Side-chain edits to a nanobody modelled against a bacterial endonuclease/exonuclease/phosphatase domain-containing protein

The starting design was a nanobody that lay across helices and a loop of a bacterial endonuclease/exonuclease/phosphatase domain-containing protein. All structures were computational predictions, and all effects were judged from their interfaces rather than measured. Residues are numbered sequentially along each chain, not by an antibody scheme.

Target: MKLLTLNTHSLIIPEHEAKREIFVDFIAKEQPEVFALQEVNQTASAPLLGEVPAGYYPCPGNNVPLKADNHAAAVAKMLAQRGIHYDWSWLPAKIGYDIYDEGAAVFSRTPITAAENLLLSKSDDYSCWKTRRTLGICAGDVWYYTVHLGWWKDEVEPFAPQWETLSRAAGAKKTAFLLGDFNSEADVRGEGYDLVLRSGWQDTYRLAQERDEGYTVVQAIDGWRDAPDAEAKKRIDQIWCSKAVPVKSSRVVFNGLREPQVSDHAGVLIEL

Starting nanobody: EVQLVESGGGLVQAGGSLRLSCVASGITLSGRLLAWYRQPPGNERDWVATIYKSLIQYADSVKGRFTVSRDNAKNTLYLQMNSLEPEDTATYYCWDIKARIWGQGTLVTVSS

Folding the sequences together gives this model.
Amino acid sequence: MKLLTLNTHSLIIPEHEAKREIFVDFIAKEQPEVFALQEVNQTASAPLLGEVPAGYYPCPGNNVPLKADNHAAAVAKMLAQRGIHYDWSWLPAKIGYDIYDEGAAVFSRTPITAAENLLLSKSDDYSCWKTRRTLGICAGDVWYYTVHLGWWKDEVEPFAPQWETLSRAAGAKKTAFLLGDFNSEADVRGEGYDLVLRSGWQDTYRLAQERDEGYTVVQAIDGWRDAPDAEAKKRIDQIWCSKAVPVKSSRVVFNGLREPQVSDHAGVLIEL
Amino acid sequence: EVQLVESGGGLVQAGGSLRLSCVASGITLSGRLLAWYRQPPGNERDWVATIYKSLIQYADSVKGRFTVSRDNAKNTLYLQMNSLEPEDTATYYCWDIKARIWGQGTLVTVSS
Repeated sequence: MKLLTLNTHSLIIPEHEAKREIFVDFIAKEQPEVFALQEVNQTASAPLLGEVPAGYYPCPGNNVPLKADNHAAAVAKMLAQRGIHYDWSWLPAKIGYDIYDEGAAVFSRTPITAAENLLLSKSDDYSCWKTRRTLGICAGDVWYYTVHLGWWKDEVEPFAPQWETLSRAAGAKKTAFLLGDFNSEADVRGEGYDLVLRSGWQDTYRLAQERDEGYTVVQAIDGWRDAPDAEAKKRIDQIWCSKAVPVKSSRVVFNGLREPQVSDHAGVLIEL
Repeated sequence: EVQLVESGGGLVQAGGSLRLSCVASGITLSGRLLAWYRQPPGNERDWVATIYKSLIQYADSVKGRFTVSRDNAKNTLYLQMNSLEPEDTATYYCWDIKARIWGQGTLVTVSS
């Protein structure tokens, strides 16, 4: 059983359509049971999507219609064109870069039987770029959450209250996986990584029998060029489980070693 | 019928160079998303390089030594391999990602 997460930076990155094709080709090869995507965008002013790809599970409280250029819908359609079925859901939280409905998605080979819409930020203002939501889905009696949390030291929307809300909701499930961009560096003590660990969640990277160096960001991100540690290697994309499970391997994907870069983040692929 | 045919493989000593060719028929390579992969003996296929318009990416293990290029007039994708190492020994394949078409492969053997 394989799980994958990727912060896609979709529609924004140069050569986005080619990079999406590379991503889908990898998914078609590896066929993870579940994969979670963050920064899953559509152009807010785009025409409505005509034909919705099969397997779409509407998330409760999502009143934003799918648009013709929705990144998750494009992925679902491209997989279907390869004869590969995934159930999928998409949940936007805000307007990104003034022109996108910015959201997150979860894809599952096992049918989705429920979905959850969690407001994590203090703000519920769709026009506020710091508004954050998490989408969770239930498949095979296991919950999977696509995660995109705020920064530890954010003065307006800090990590800790967002984590508390997520941990309470996901921790109430019998078994839950959190897949995504935690924006908290795994090598930094006394911040978000340690809070997640202290909350009783199990880092699948640490559980893995075989693992690589784990870094998902290895170069300056444009908005962080002048920040301290802007060029430091970081493991901020992570997969956590509510309980200890056997993990065979954890590997960074799309980092230029075995797969091309397709985002300003690399992804994480685990095998249970 | 669409076909991709690799050629240019052979035996070369470490530090040497080879140029691989991938000739297409039944499709035009211009503007397509194309890749080079290699399969070391007894191992899985590994990504080597990707080309699409201005997007050119290399696996870290070959960066600075290998160069991908395309000759649209000859409908041919090239892989120039310099400073070859024994670890580069593999069967090399070209791949059309969107059409999901592999070539037949060309063997490269790098002796120490």

Binder Leu33 in CDR1 rested on the target's helical Ala18, Glu21 and Ile22, with CDR2 alongside. CDR3 met target Glu21, Asp25 and Arg82. Framework Trp47 lay against the target loop spanning Gly256 to Gln261, where binder Asp60 made a backbone-to-backbone hydrogen bond with Gly256. Each candidate carried one or more binder edits and was compared with the incumbent, the best design so far.

Leu55Phe in CDR2 left predicted binding about the same and was not kept. The ring touched target Glu15 and Lys19 as leucine had, so the extra bulk found no new partner. Elsewhere, binder Gln57 gained contact with target Pro260, while binder Trp95 lost its hydrogen bond to target Asp25.

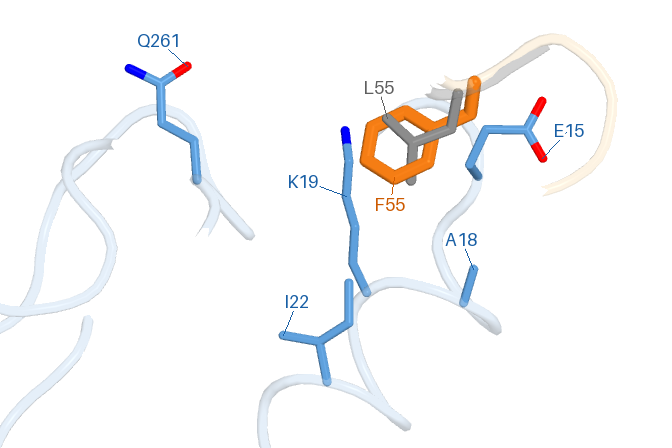
Leu55Phe near target Glu15 and Lys19, with the old side chain in gray, the new in orange and target residues in blue. Here and below, any dashes link polar atoms that lie close in one sampled model; the discussion ignores those that don't recur across predictions.

Tyr52Arg, also in CDR2, was predicted to bind far more weakly. Tyrosine had rested on target Ala18, whereas the arginine variant could not be placed reliably. Nearby target Glu15 might have seemed a natural partner for a positive charge, and the contacts did not explain the loss.

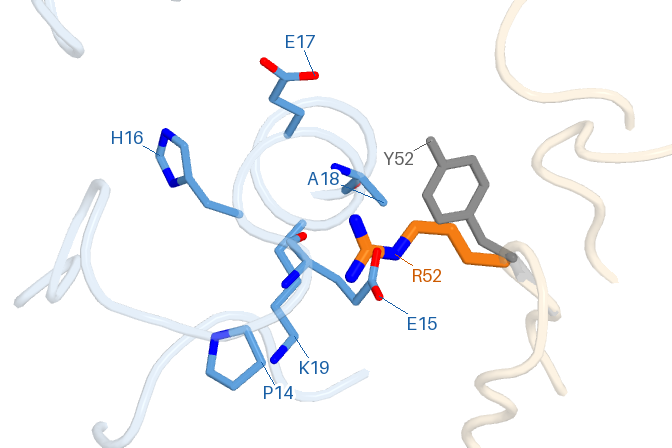
Tyr52Arg overlaid on the incumbent's pose, near target Glu15, Ala18 and Lys19.

With Gln57Ile, computed binding fell sharply. This CDR2 glutamine had touched target Gln261 and hydrogen-bonded to its backbone. Isoleucine's side chain cannot make that bond, which may be why no dependable pose emerged.

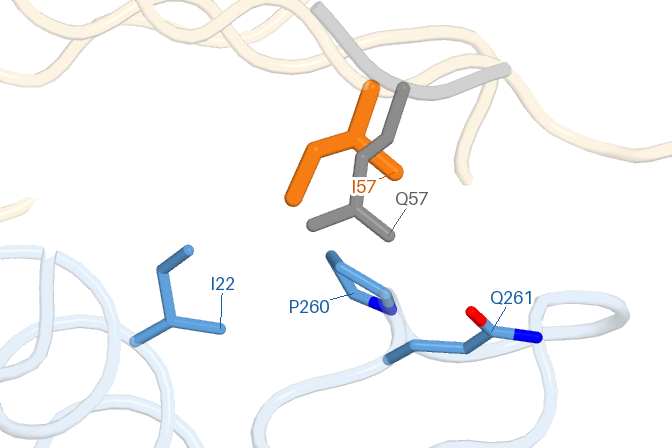
Gln57Ile beside target Pro260 and Gln261.

Lys98Asn in CDR3 scored level with the incumbent and was set aside. Lysine's contact with target Glu21 became a hydrogen bond from the neutral amide, suggesting that positive charge was dispensable here. Binder Gln57 again reached target Pro260.

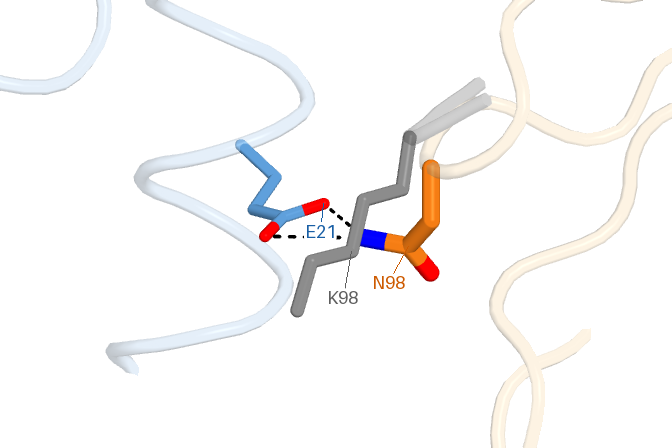
Lys98Asn beside target Glu21.

Leu55Met was predicted to bind more tightly and became the incumbent. Methionine kept leucine's partners, target Glu15 and Lys19, and its flexible, unbranched chain may have fitted their aliphatic stems better. Binder Gln57 also gained target Pro260, but that had happened twice without benefit.

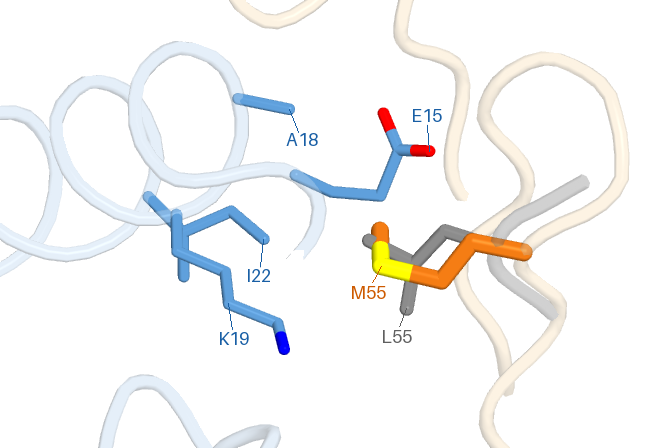
Leu55Met near target Glu15, Ala18, Lys19 and Ile22.

Tyr52Glu made no appreciable difference to computed binding and was dropped. In this incumbent, tyrosine touched target Glu15 and Ala18; glutamate kept only Ala18. The ring therefore appeared unnecessary, and even an acid was tolerated.

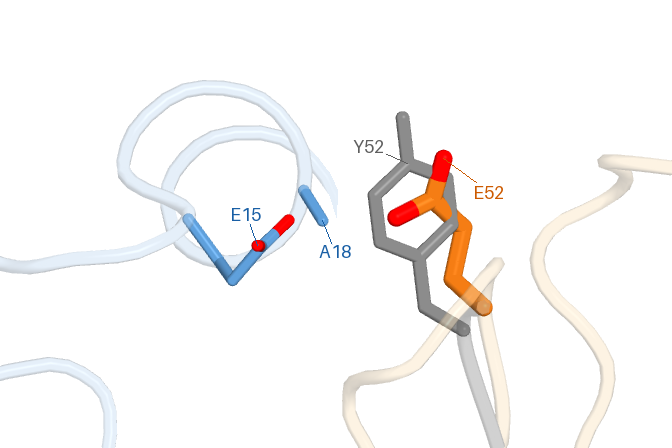
Tyr52Glu beside target Glu15 and Ala18.

The CDR2 candidate Thr50Asp/Tyr52Trp/Tyr58His/Ala59Ser came out far behind in the prediction. Its pose was uncertain. Binder Thr50 had grazed target Ile22 and Pro260, and binder Tyr58 and Ala59 had skimmed the target loop at Gly256. A charge beside nonpolar residues or a bulkier ring at 52 could have been costly, but no edit was isolated.

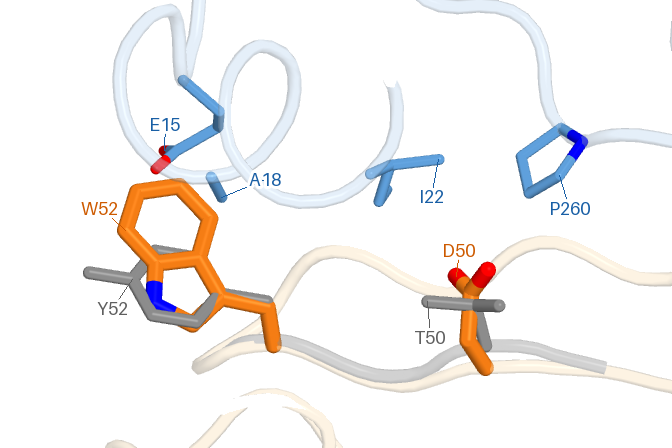
Tyr52Trp and Thr50Asp overlaid on the incumbent's pose, with target Glu15, Ala18, Ile22 and Pro260.

Leu33Val/Thr50Ser/Tyr52Thr/Arg100Ser scored far below the incumbent. Binder Val33 no longer reached target Glu21, and binder Ser50 lost touch with target Ile22. New hydrogen bonds appeared from binder Thr52, Ser54 and the Met55 backbone to target Glu15, from binder Ser100 to target Arg82, and from binder Tyr37 to target Lys29. They apparently could not offset the thinner packing.

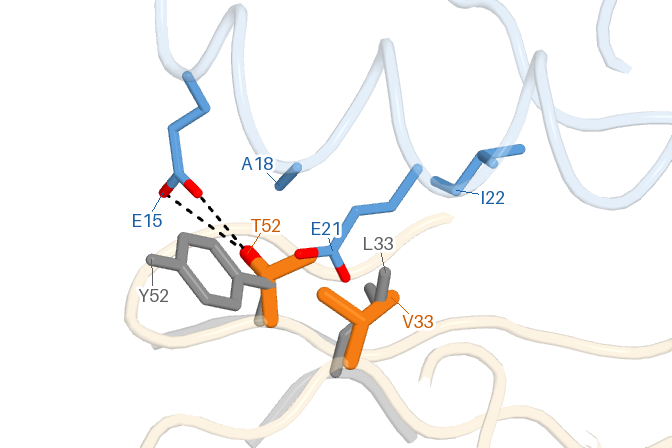
Leu33Val and Tyr52Thr with target Glu15, Ala18, Glu21 and Ile22.

Leu33Val alone also made predicted binding much weaker. Where leucine had spanned target Ala18, Glu21 and Ile22, the variant had no trustworthy placement. Valine is one carbon shorter and branches nearer the backbone, so it probably filled this patch poorly, perhaps accounting for much of the preceding result.

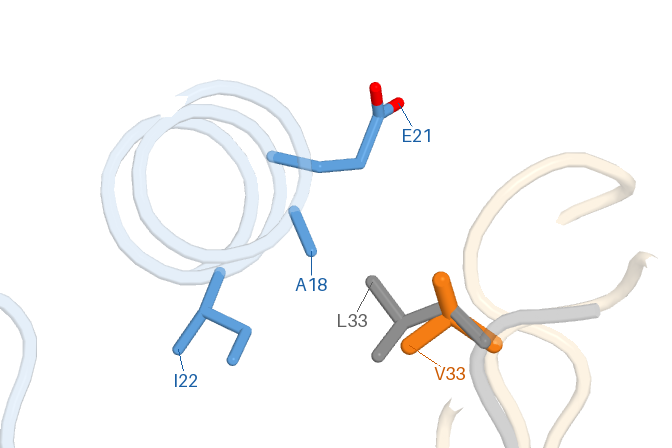
Leu33Val overlaid on the incumbent's pose, against target Ala18, Glu21 and Ile22.

Trp95Tyr in CDR3 raised computed binding and was carried forward. Tryptophan, despite its hydrogen bond in the starting design, only brushed target Asp25 in the incumbent. Tyrosine both lay against Asp25 and hydrogen-bonded to it, its hydroxyl being a good donor to a carboxylate. The backbone of binder Ile97 also gained a bond to target Arg82.

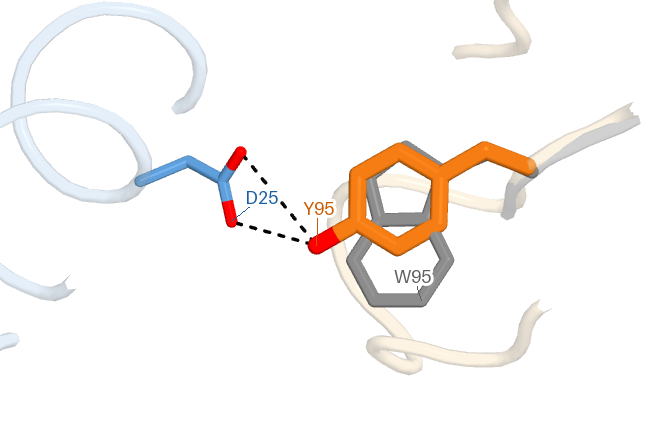
Trp95Tyr beside target Asp25.

Thr50Ile left the prediction essentially unchanged, and the incumbent stood. Isoleucine turned glancing contacts with target Ile22 and Pro260 into proper packing, as suits two nonpolar partners. The bond from binder Ile97 to target Arg82 disappeared, however, possibly cancelling the gain.

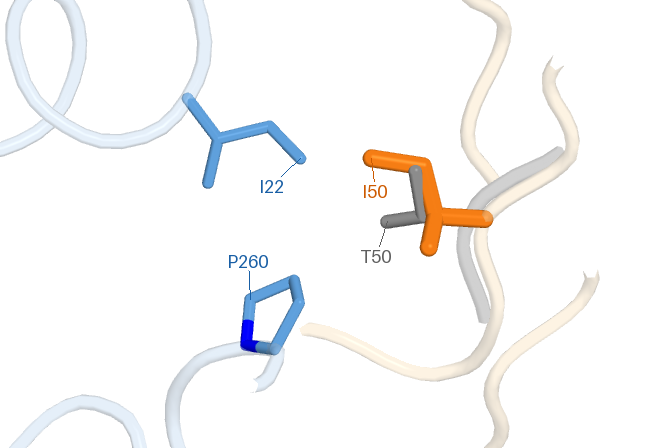
Thr50Ile with target Ile22 and Pro260.

For Arg100Asn in CDR3, predicted binding was weaker. Arginine had lain against target Arg82 despite their like charges. The shorter asparagine removed that repulsion but only skimmed target Asp25, Lys29 and Arg82, and binder Gln57 lost its packing against target Gln261. Contact seemed to matter more than charge relief.

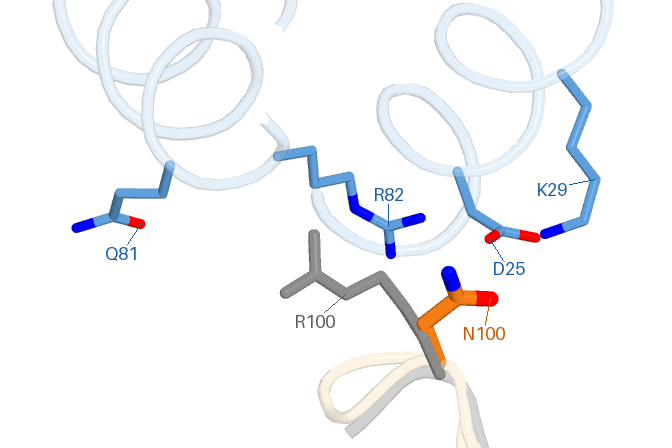
Arg100Asn among target Asp25, Lys29, Gln81 and Arg82.

Leu33Phe sent computed binding steeply down. No reliable pose replaced leucine's fit against target Ala18, Glu21 and Ile22. Together with the valine result, this suggested a site selective for size and shape, beyond hydrophobicity alone.

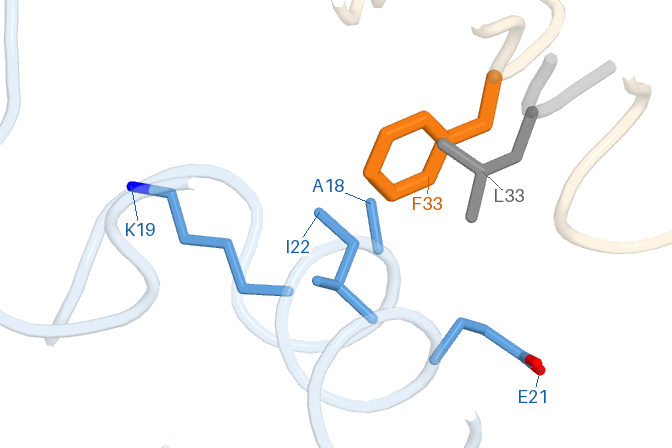
Leu33Phe near target Ala18, Lys19, Glu21 and Ile22.

Tyr58Leu scored about even with the incumbent and was not adopted. Both side chains made only marginal contact with target Gly256, consistent with a position at the edge of the interface.

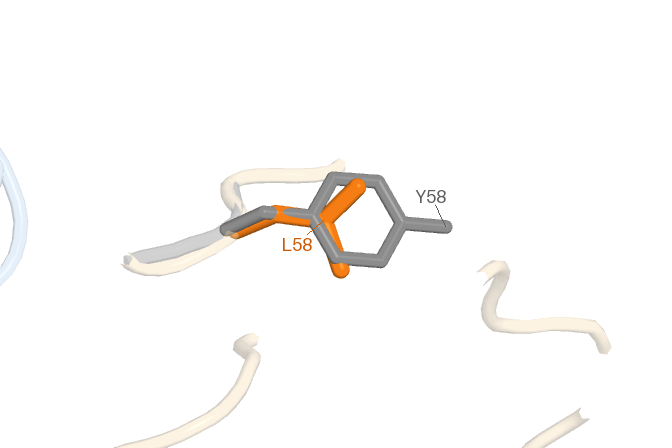
Tyr58Leu, with no target residue close enough to be drawn.

Thr50Ile/Tyr52His/Ile97Val/Arg100Gln came out ahead in the prediction and became the incumbent. Binder Ile50 nestled against target Ile22 and Pro260, and binder His52 hydrogen-bonded to target Glu15 while retaining Ala18. Binder Val97 preserved the contacts with target Glu21 and Asp25 and the backbone bond to Arg82. Binder Gln100, neutral but longer than asparagine, both touched and hydrogen-bonded to target Arg82. No single edit could be credited, and Thr50Ile alone had been neutral.

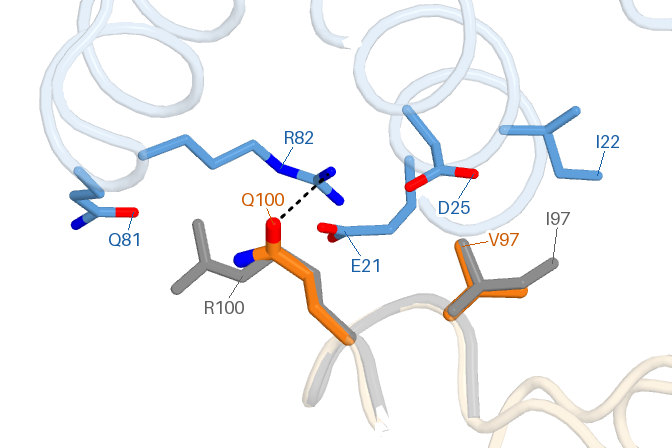
Ile97Val and Arg100Gln with target Glu21, Asp25 and Arg82.

Leu33Pro/Tyr95Arg/Val97Asn/Lys98Asn was predicted to bind much more weakly. The candidate could not be positioned with confidence. It replaced the binder's main contacts with target Ala18, Glu21, Ile22 and Asp25 at once. Proline at the sensitive position 33 was a plausible cause, though the effects could not be separated.

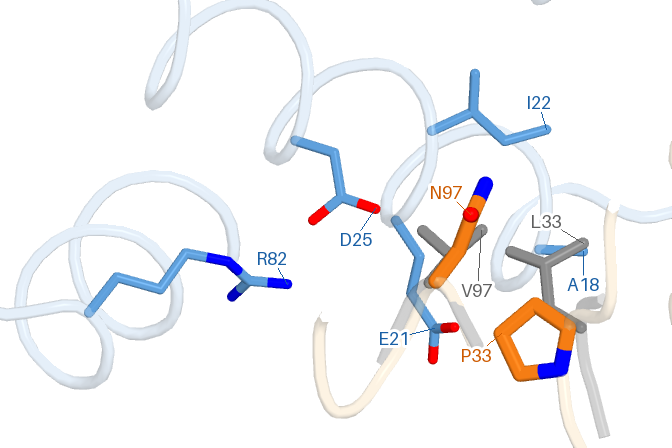
Val97Asn and Leu33Pro overlaid on the incumbent's pose, with target Ala18, Glu21, Ile22, Asp25 and Arg82.

The best design overall thus carried Thr50Ile/Tyr52His/Leu55Met/Trp95Tyr/Ile97Val/Arg100Gln. It was predicted to bind far more tightly than the start, with a confidently modelled interface.

Final nanobody: EVQLVESGGGLVQAGGSLRLSCVASGITLSGRLLAWYRQPPGNERDWVAIIHKSMIQYADSVKGRFTVSRDNAKNTLYLQMNSLEPEDTATYYCYDVKAQIWGQGTLVTVSS

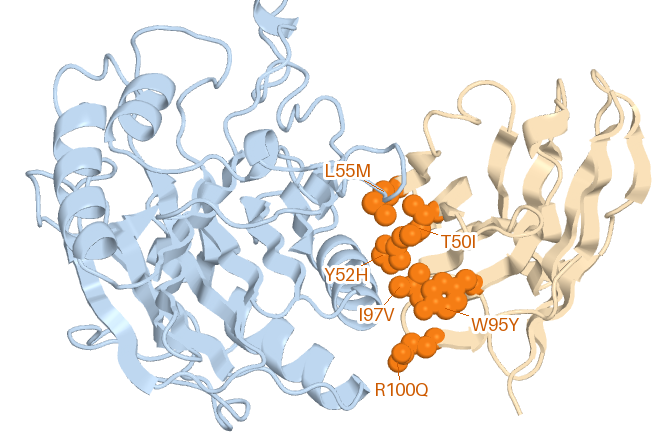
The final complex, with the target in pale blue, the binder in pale orange and side chains that differ from the start as orange spheres.

For this target, the predictions favored a binder with leucine at 33 against the helix and glutamine at 57 bonded to the loop backbone, beside the Trp47 and Asp60 contacts, which were never varied. They preferred flexible methionine at 55 along target Glu15 and Lys19, and tyrosine at 95 as a donor to target Asp25. As a set, they favored nonpolar Ile50 and Val97, His52 bonded to target Glu15, and a neutral Gln100 long enough to lie against target Arg82. Binder positions 58 and 98 each tolerated the one substitution tried alone. The predictions disfavored a smaller or bulkier residue at 33, arginine at 52, isoleucine at 57 and asparagine at 100, and gave no support to trading close packing for extra hydrogen bonds.